A tyrosine set in a helix is the only aromatic residue at this site on the Fiersviridae coat protein. The rest of the site consists of strands and loops rich in lysine, threonine and serine, with several isoleucines and acidic residues. The binder is a helical minibinder of 90 residues.

Target sequence: MAAITTLSLKNFATTEVDFIPSRIDAQTGIASYNTSASSYDERSNATISITLPKTNSTRVKVKGKVSIPVMDPVITTRRIDEVIATFEFSMPKNSTLGTRRDLRAYVADFLTDTVITKAVENFESPY

Starting binder: GDEDEFEEFQELFYEGLDAFENGEDPEGEEEYFAPLKELMEELIESGQLEALETFVDVWSDPDVIEIYDEDERNFIREFVEMYKEVLKNR

All structures and outcomes here are computed, and none has been checked by experiment. Each variant is made from the running best and compared with it.

## Variant 1: W59→F

W59→F, in the binder's third helix, improves predicted binding and is carried forward. Phenylalanine packs against target I30, as tryptophan did, while binder I67 loses contact with target K65. The smaller ring may fit this nonpolar spot more easily, though the contacts do not explain the gain.

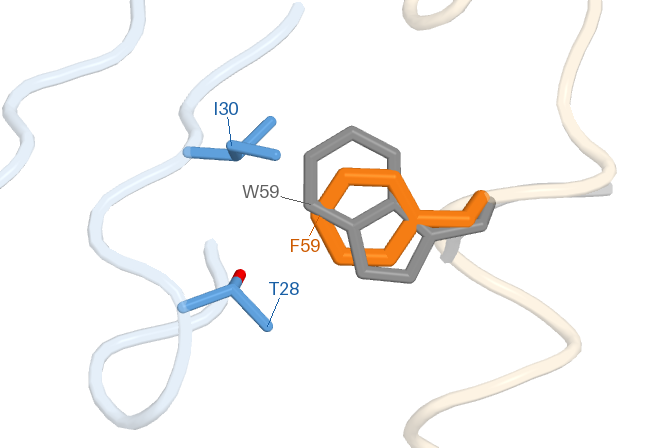
W59→F beside target T28 and I30, with the old side chain gray, the new one orange and target residues blue. These views use one predicted model apiece and draw its polar contacts as dashes; the discussion ignores those that don't recur across predictions.

## Variant 2: Y68→E

With Y68→E, predicted affinity decreases sharply. This loop tyrosine lies against target K63, and with glutamate the binder has no reliable placement. Although an acid could pair with lysine, the position seems to need a ring resting against the lysine's hydrocarbon stem.

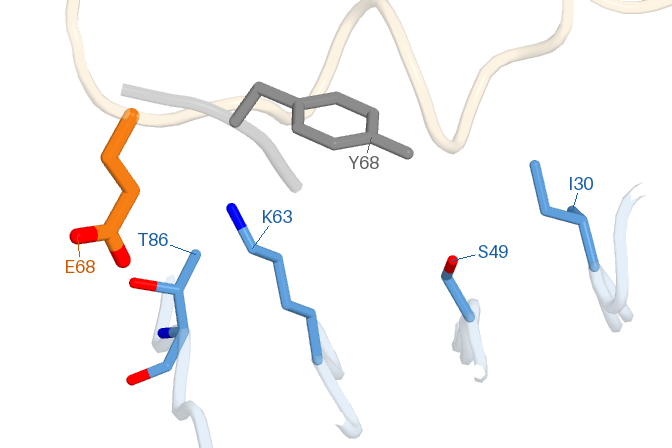
Y68→E overlaid on the earlier design's pose, with target I30, S49, K63 and T86.

## Variant 3: Q10→R/E50→S/A51→I/F55→W

Q10→R/E50→S/A51→I/F55→W comes out ahead in the prediction and becomes the running best. In the first helix, R10 hydrogen-bonds to the backbone of target Q27, a residue Q10 only grazed. In the third, I51 gains packing on Q27, and W55 covers both Q27 and T28 where phenylalanine reached only T28. Position 50 makes no lasting contact before or after, and binder D63 loses a backbone hydrogen bond to target K65. Fuller coverage of the Q27 loop plausibly helps, but no single substitution can be credited.

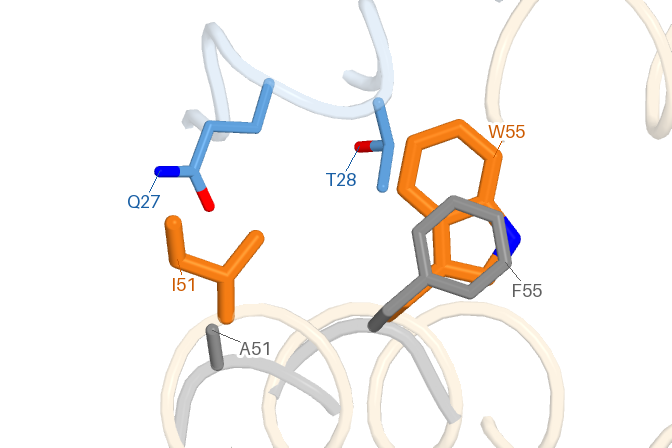
F55→W and A51→I beside target Q27 and T28.

## Variant 4: R10→K

R10→K leaves predicted binding essentially unchanged and is not kept. Lysine gives up the hydrogen bond to the target Q27 backbone, while binder E11 picks up contact with target T55. The arginine's bond therefore appears dispensable.

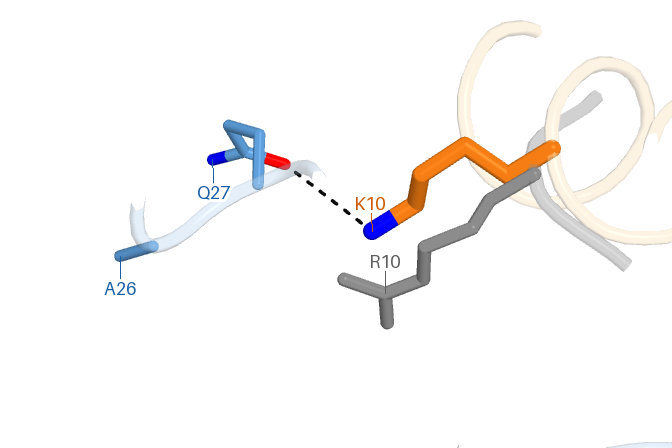
R10→K near target A26 and Q27.

## Variant 5: F59→E

The modelled interaction gets much weaker with F59→E. In the running best, F59 rests on target T28, whereas the variant yields no dependable complex. Glutamate probably fails because it puts a charge where both aromatic residues offered nonpolar surface.

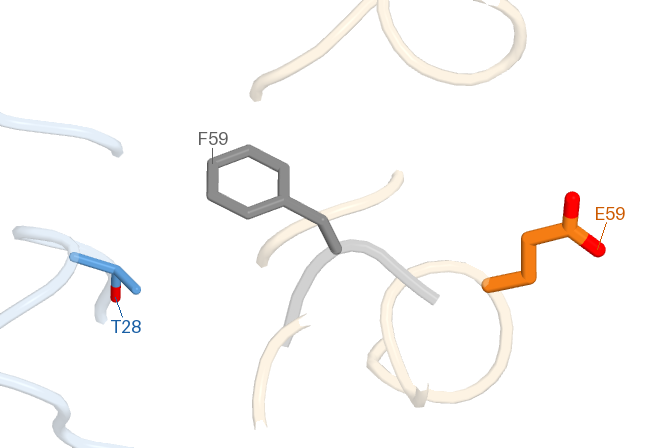
F59→E overlaid on the earlier design's pose, with target T28.

## Variant 6: I67→M

I67→M, in the fourth helix, increases predicted affinity and is retained. Isoleucine touches target T47 and K63, and methionine adds I48, S49, G64 and K65. Its flexible, unbranched chain seems able to settle across the neighbouring strands. Elsewhere, binder E7 forms a salt bridge with target K54, and binder D63 regains its backbone bond to K65.

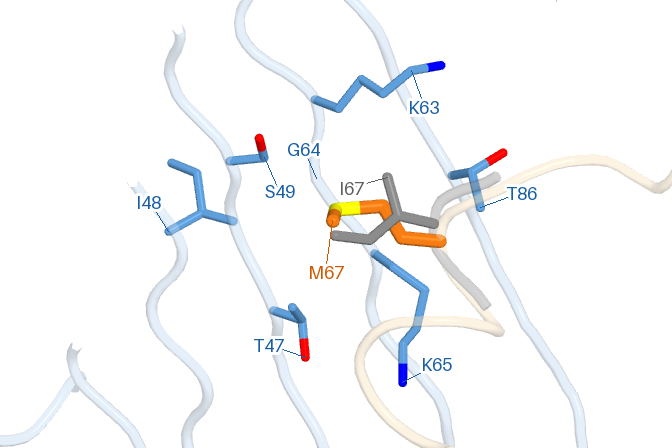
I67→M against target T47, I48, S49, K63, G64 and K65.

## Variant 7: D63→N

Predicted binding holds steady with D63→N, in the fourth helix, so aspartate stays. Asparagine keeps the packing on target N45 and the backbone bond to K65, and trades a hydrogen bond to N45 for another to K65. Binder E7 loses its salt bridge. A negative charge does not appear necessary at position 63.

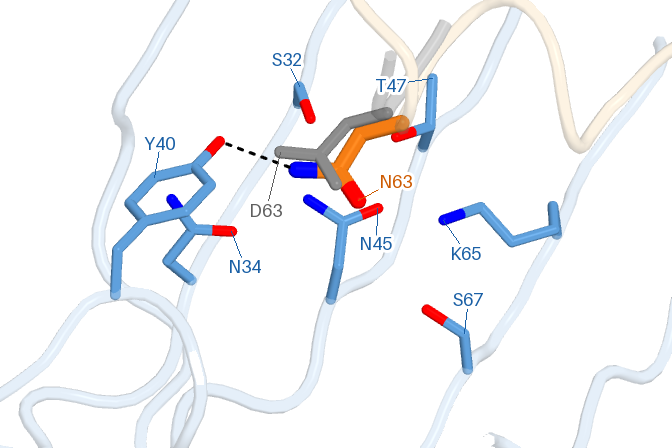
D63→N among target N34, Y40, N45 and K65.

## Variant 8: M67→Y

M67→Y falls far behind in the prediction. Methionine's broad contact with the target strands around T47 and G64 gives way to an uncertain binding pose. The rigid phenol ring is probably too bulky to lie in the same space.

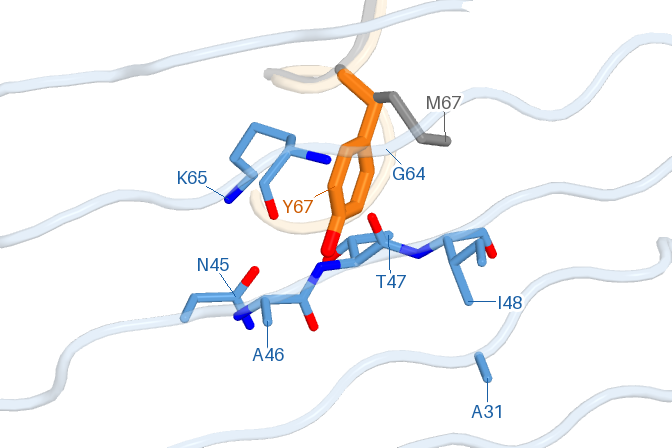
M67→Y overlaid on the earlier design's pose, with target T47, I48, G64 and K65.

## Variant 9: Y68→F

Y68→F reduces predicted binding. The ring still packs on target K63, but binder E7 and I51 lose their contacts with target K54 and Q27. Phenylalanine preserves a pose that glutamate could not, which supports a role for the ring. The hydroxyl also seems useful, although no specific contact shows why.

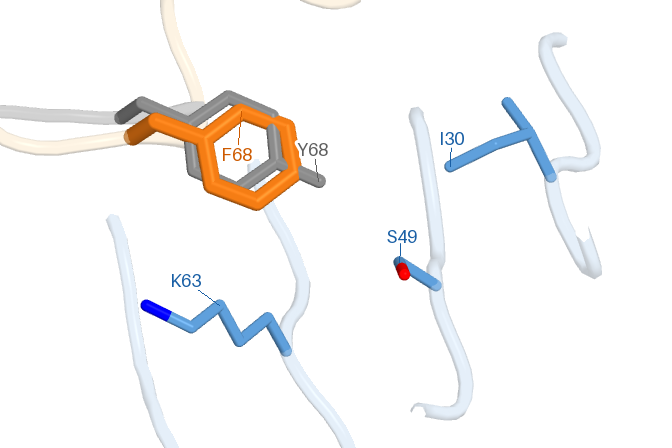
Y68→F beside target I30, S49 and K63.

## Variant 10: F6→L/D57→F/D63→Q/E66→D

Predicted affinity decreases with F6→L/D57→F/D63→Q/E66→D. In the first helix, L6 drops the contact F6 made with target Q27, and in the third, F57 replaces a salt bridge to target R23 with packing. Q63 keeps the aspartate's contacts. D66 still pairs with target K65, remains near the like-charged E82 and adds packing on I84, while binder D18 gains packing on target K61. The losses at Q27 and R23 are plausible causes, but neither is tested alone.

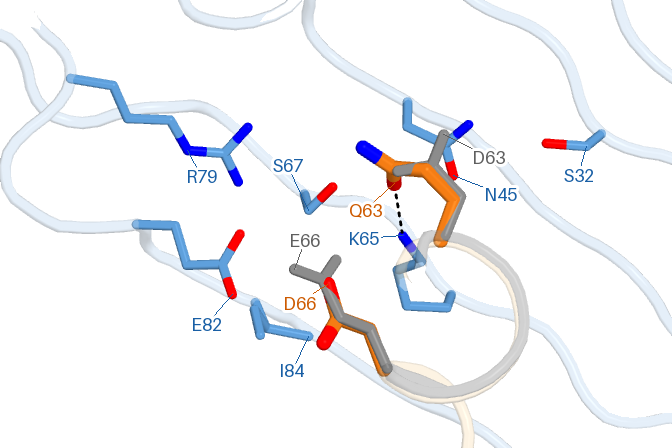
D63→Q and E66→D near target N45, K65, E82 and I84.

## Variant 11: D61→P

D61→P greatly weakens the modelled interaction. The aspartate, in the loop before the fourth helix, forms a salt bridge with target R23, and the proline variant cannot be placed with confidence. Proline both removes the charge and restricts the backbone, and either could be responsible.

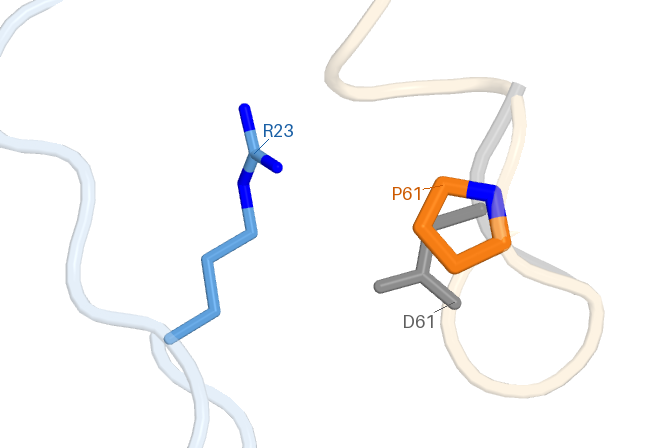
D61→P beside target R23.

## Variant 12: M67→H

With M67→H, predicted binding is greatly reduced. Histidine hydrogen-bonds to target T47 and S49 and keeps methionine's packing except at K65. The new bonds evidently do not compensate. Together with the tyrosine result, this suggests that a rigid, polar ring suits the position less than an aliphatic chain.

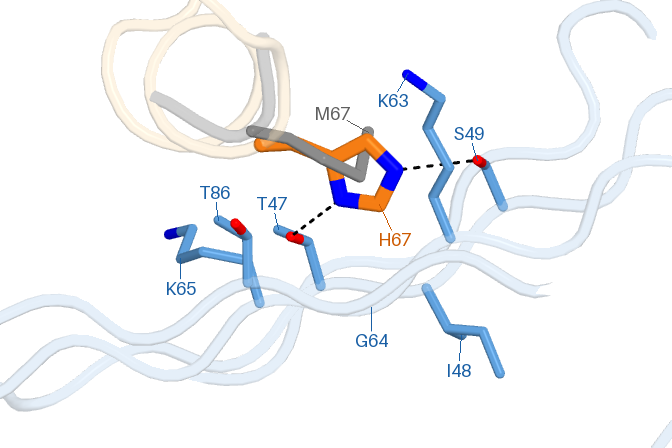
M67→H against target T47, S49, K63 and K65.

## Variant 13: I51→E/V58→K/M67→Y/Y68→F

I51→E/V58→K/M67→Y/Y68→F comes out far behind in the prediction, with no trustworthy pose. Charges replace I51, which lay on target Q27, and V58, which packed on target R23, D25, T28 and I30. Because M67→Y and Y68→F are each unfavorable alone, the effect of those charges cannot be separated out.

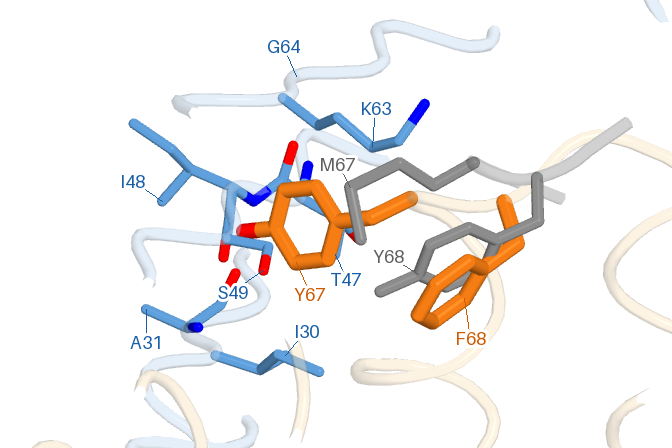
M67→Y and Y68→F overlaid on the earlier design's pose, with target I30, T47, S49 and K63.

## Variant 14: E11→Y/E21→D/D63→N/E66→D

The modelled interaction gets weaker with E11→Y/E21→D/D63→N/E66→D. In the first helix, Y11 keeps contact with target K54 and adds S57, but the shorter D21 loses the salt bridges to target K61 and K63 while staying near the acidic E88. N63 gives up the hydrogen bond to target N45, D66 adds packing on target I84, and binder E7 loses its salt bridge. D63→N is neutral alone, and the shortened reach at position 21 is a likely but unproven cause.

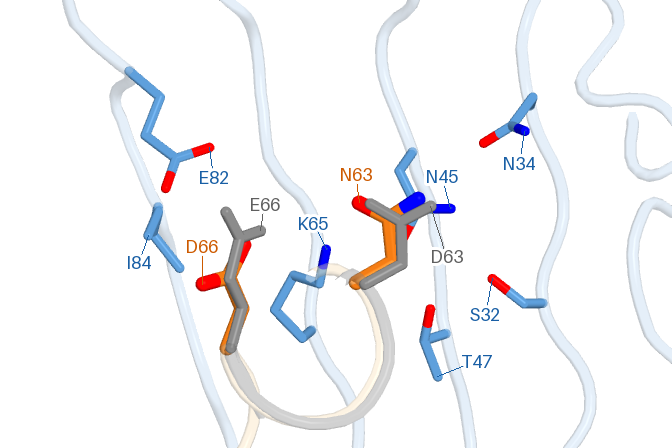
D63→N and E66→D near target N45, K65, E82 and I84.

## Variant 15: D63→F

D63→F makes no clear difference to predicted binding and is not adopted. The ring loses the hydrogen bond to target N45 but packs on N34, Y40, R43 and N45, and the backbone bond to K65 persists. Binder P62 gains contact with target Y40, binder E66 with target S67 and R79, and binder E7 loses its salt bridge. The added packing may simply offset the lost polar contacts.

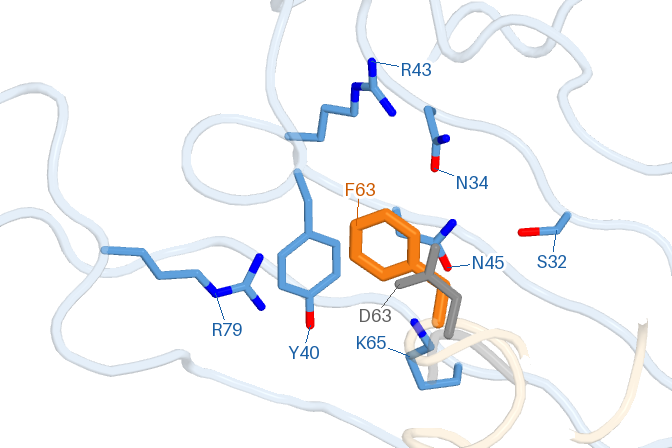
D63→F among target N34, Y40, R43, N45 and K65.

## Variant 16: T54→N

T54→N, in the third helix, improves predicted binding and is kept. Threonine only brushes target D25 and Q27, whereas asparagine hydrogen-bonds to both. The amide's longer reach and its ability to donate and accept bonds probably outweigh the loss of binder I51's contact with Q27.

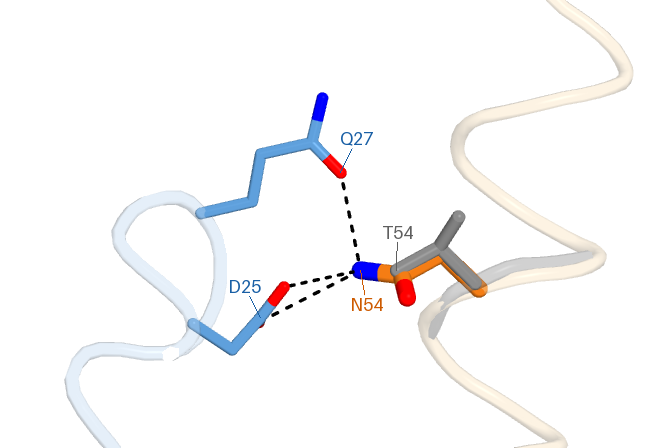
T54→N beside target D25 and Q27.

## The final design

Variant 16 is the overall best, carrying Q10→R/E50→S/A51→I/T54→N/F55→W/W59→F/I67→M. It comes out far ahead of the starting design in the prediction, with a confidently modelled interface.

Final binder: GDEDEFEEFRELFYEGLDAFENGEDPEGEEEYFAPLKELMEELIESGQLSILENWVDVFSDPDVIEMYDEDERNFIREFVEMYKEVLKNR

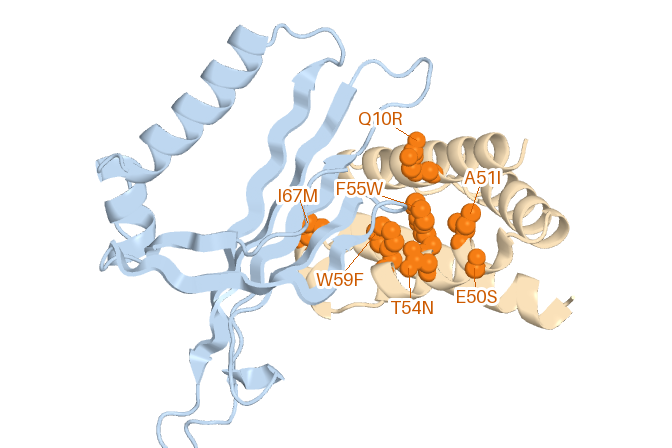
The final complex, with the target pale blue, the binder pale orange and side chains that differ from the start as orange spheres.

## What the target wants

The predictions favor a nonpolar core over target T28 and I30, made by binder W55, V58, F59 and V64, with phenylalanine preferred to tryptophan at position 59. They favor flexible methionine at 67, spanning the target strands at T47 to S49 and K63 to K65, and tyrosine at 68 against target K63. An amide at 54 suits target D25 and Q27.

Around this core, the best model pairs binder acids with the target's basic residues: D57 and D61 with R23, D18 and E21 with K61, E21 and E72 with K63, and E66 with K65. Most of these pairs are not tested individually. Binder position 63 accepts aspartate, asparagine or phenylalanine, and position 10 accepts arginine or lysine.

The predictions argue most strongly against glutamate at 59 or 68, tyrosine or histidine at 67, and proline at 61. Extra hydrogen bonds or packing are favored only where the side chain also appears to fit the surface beneath it.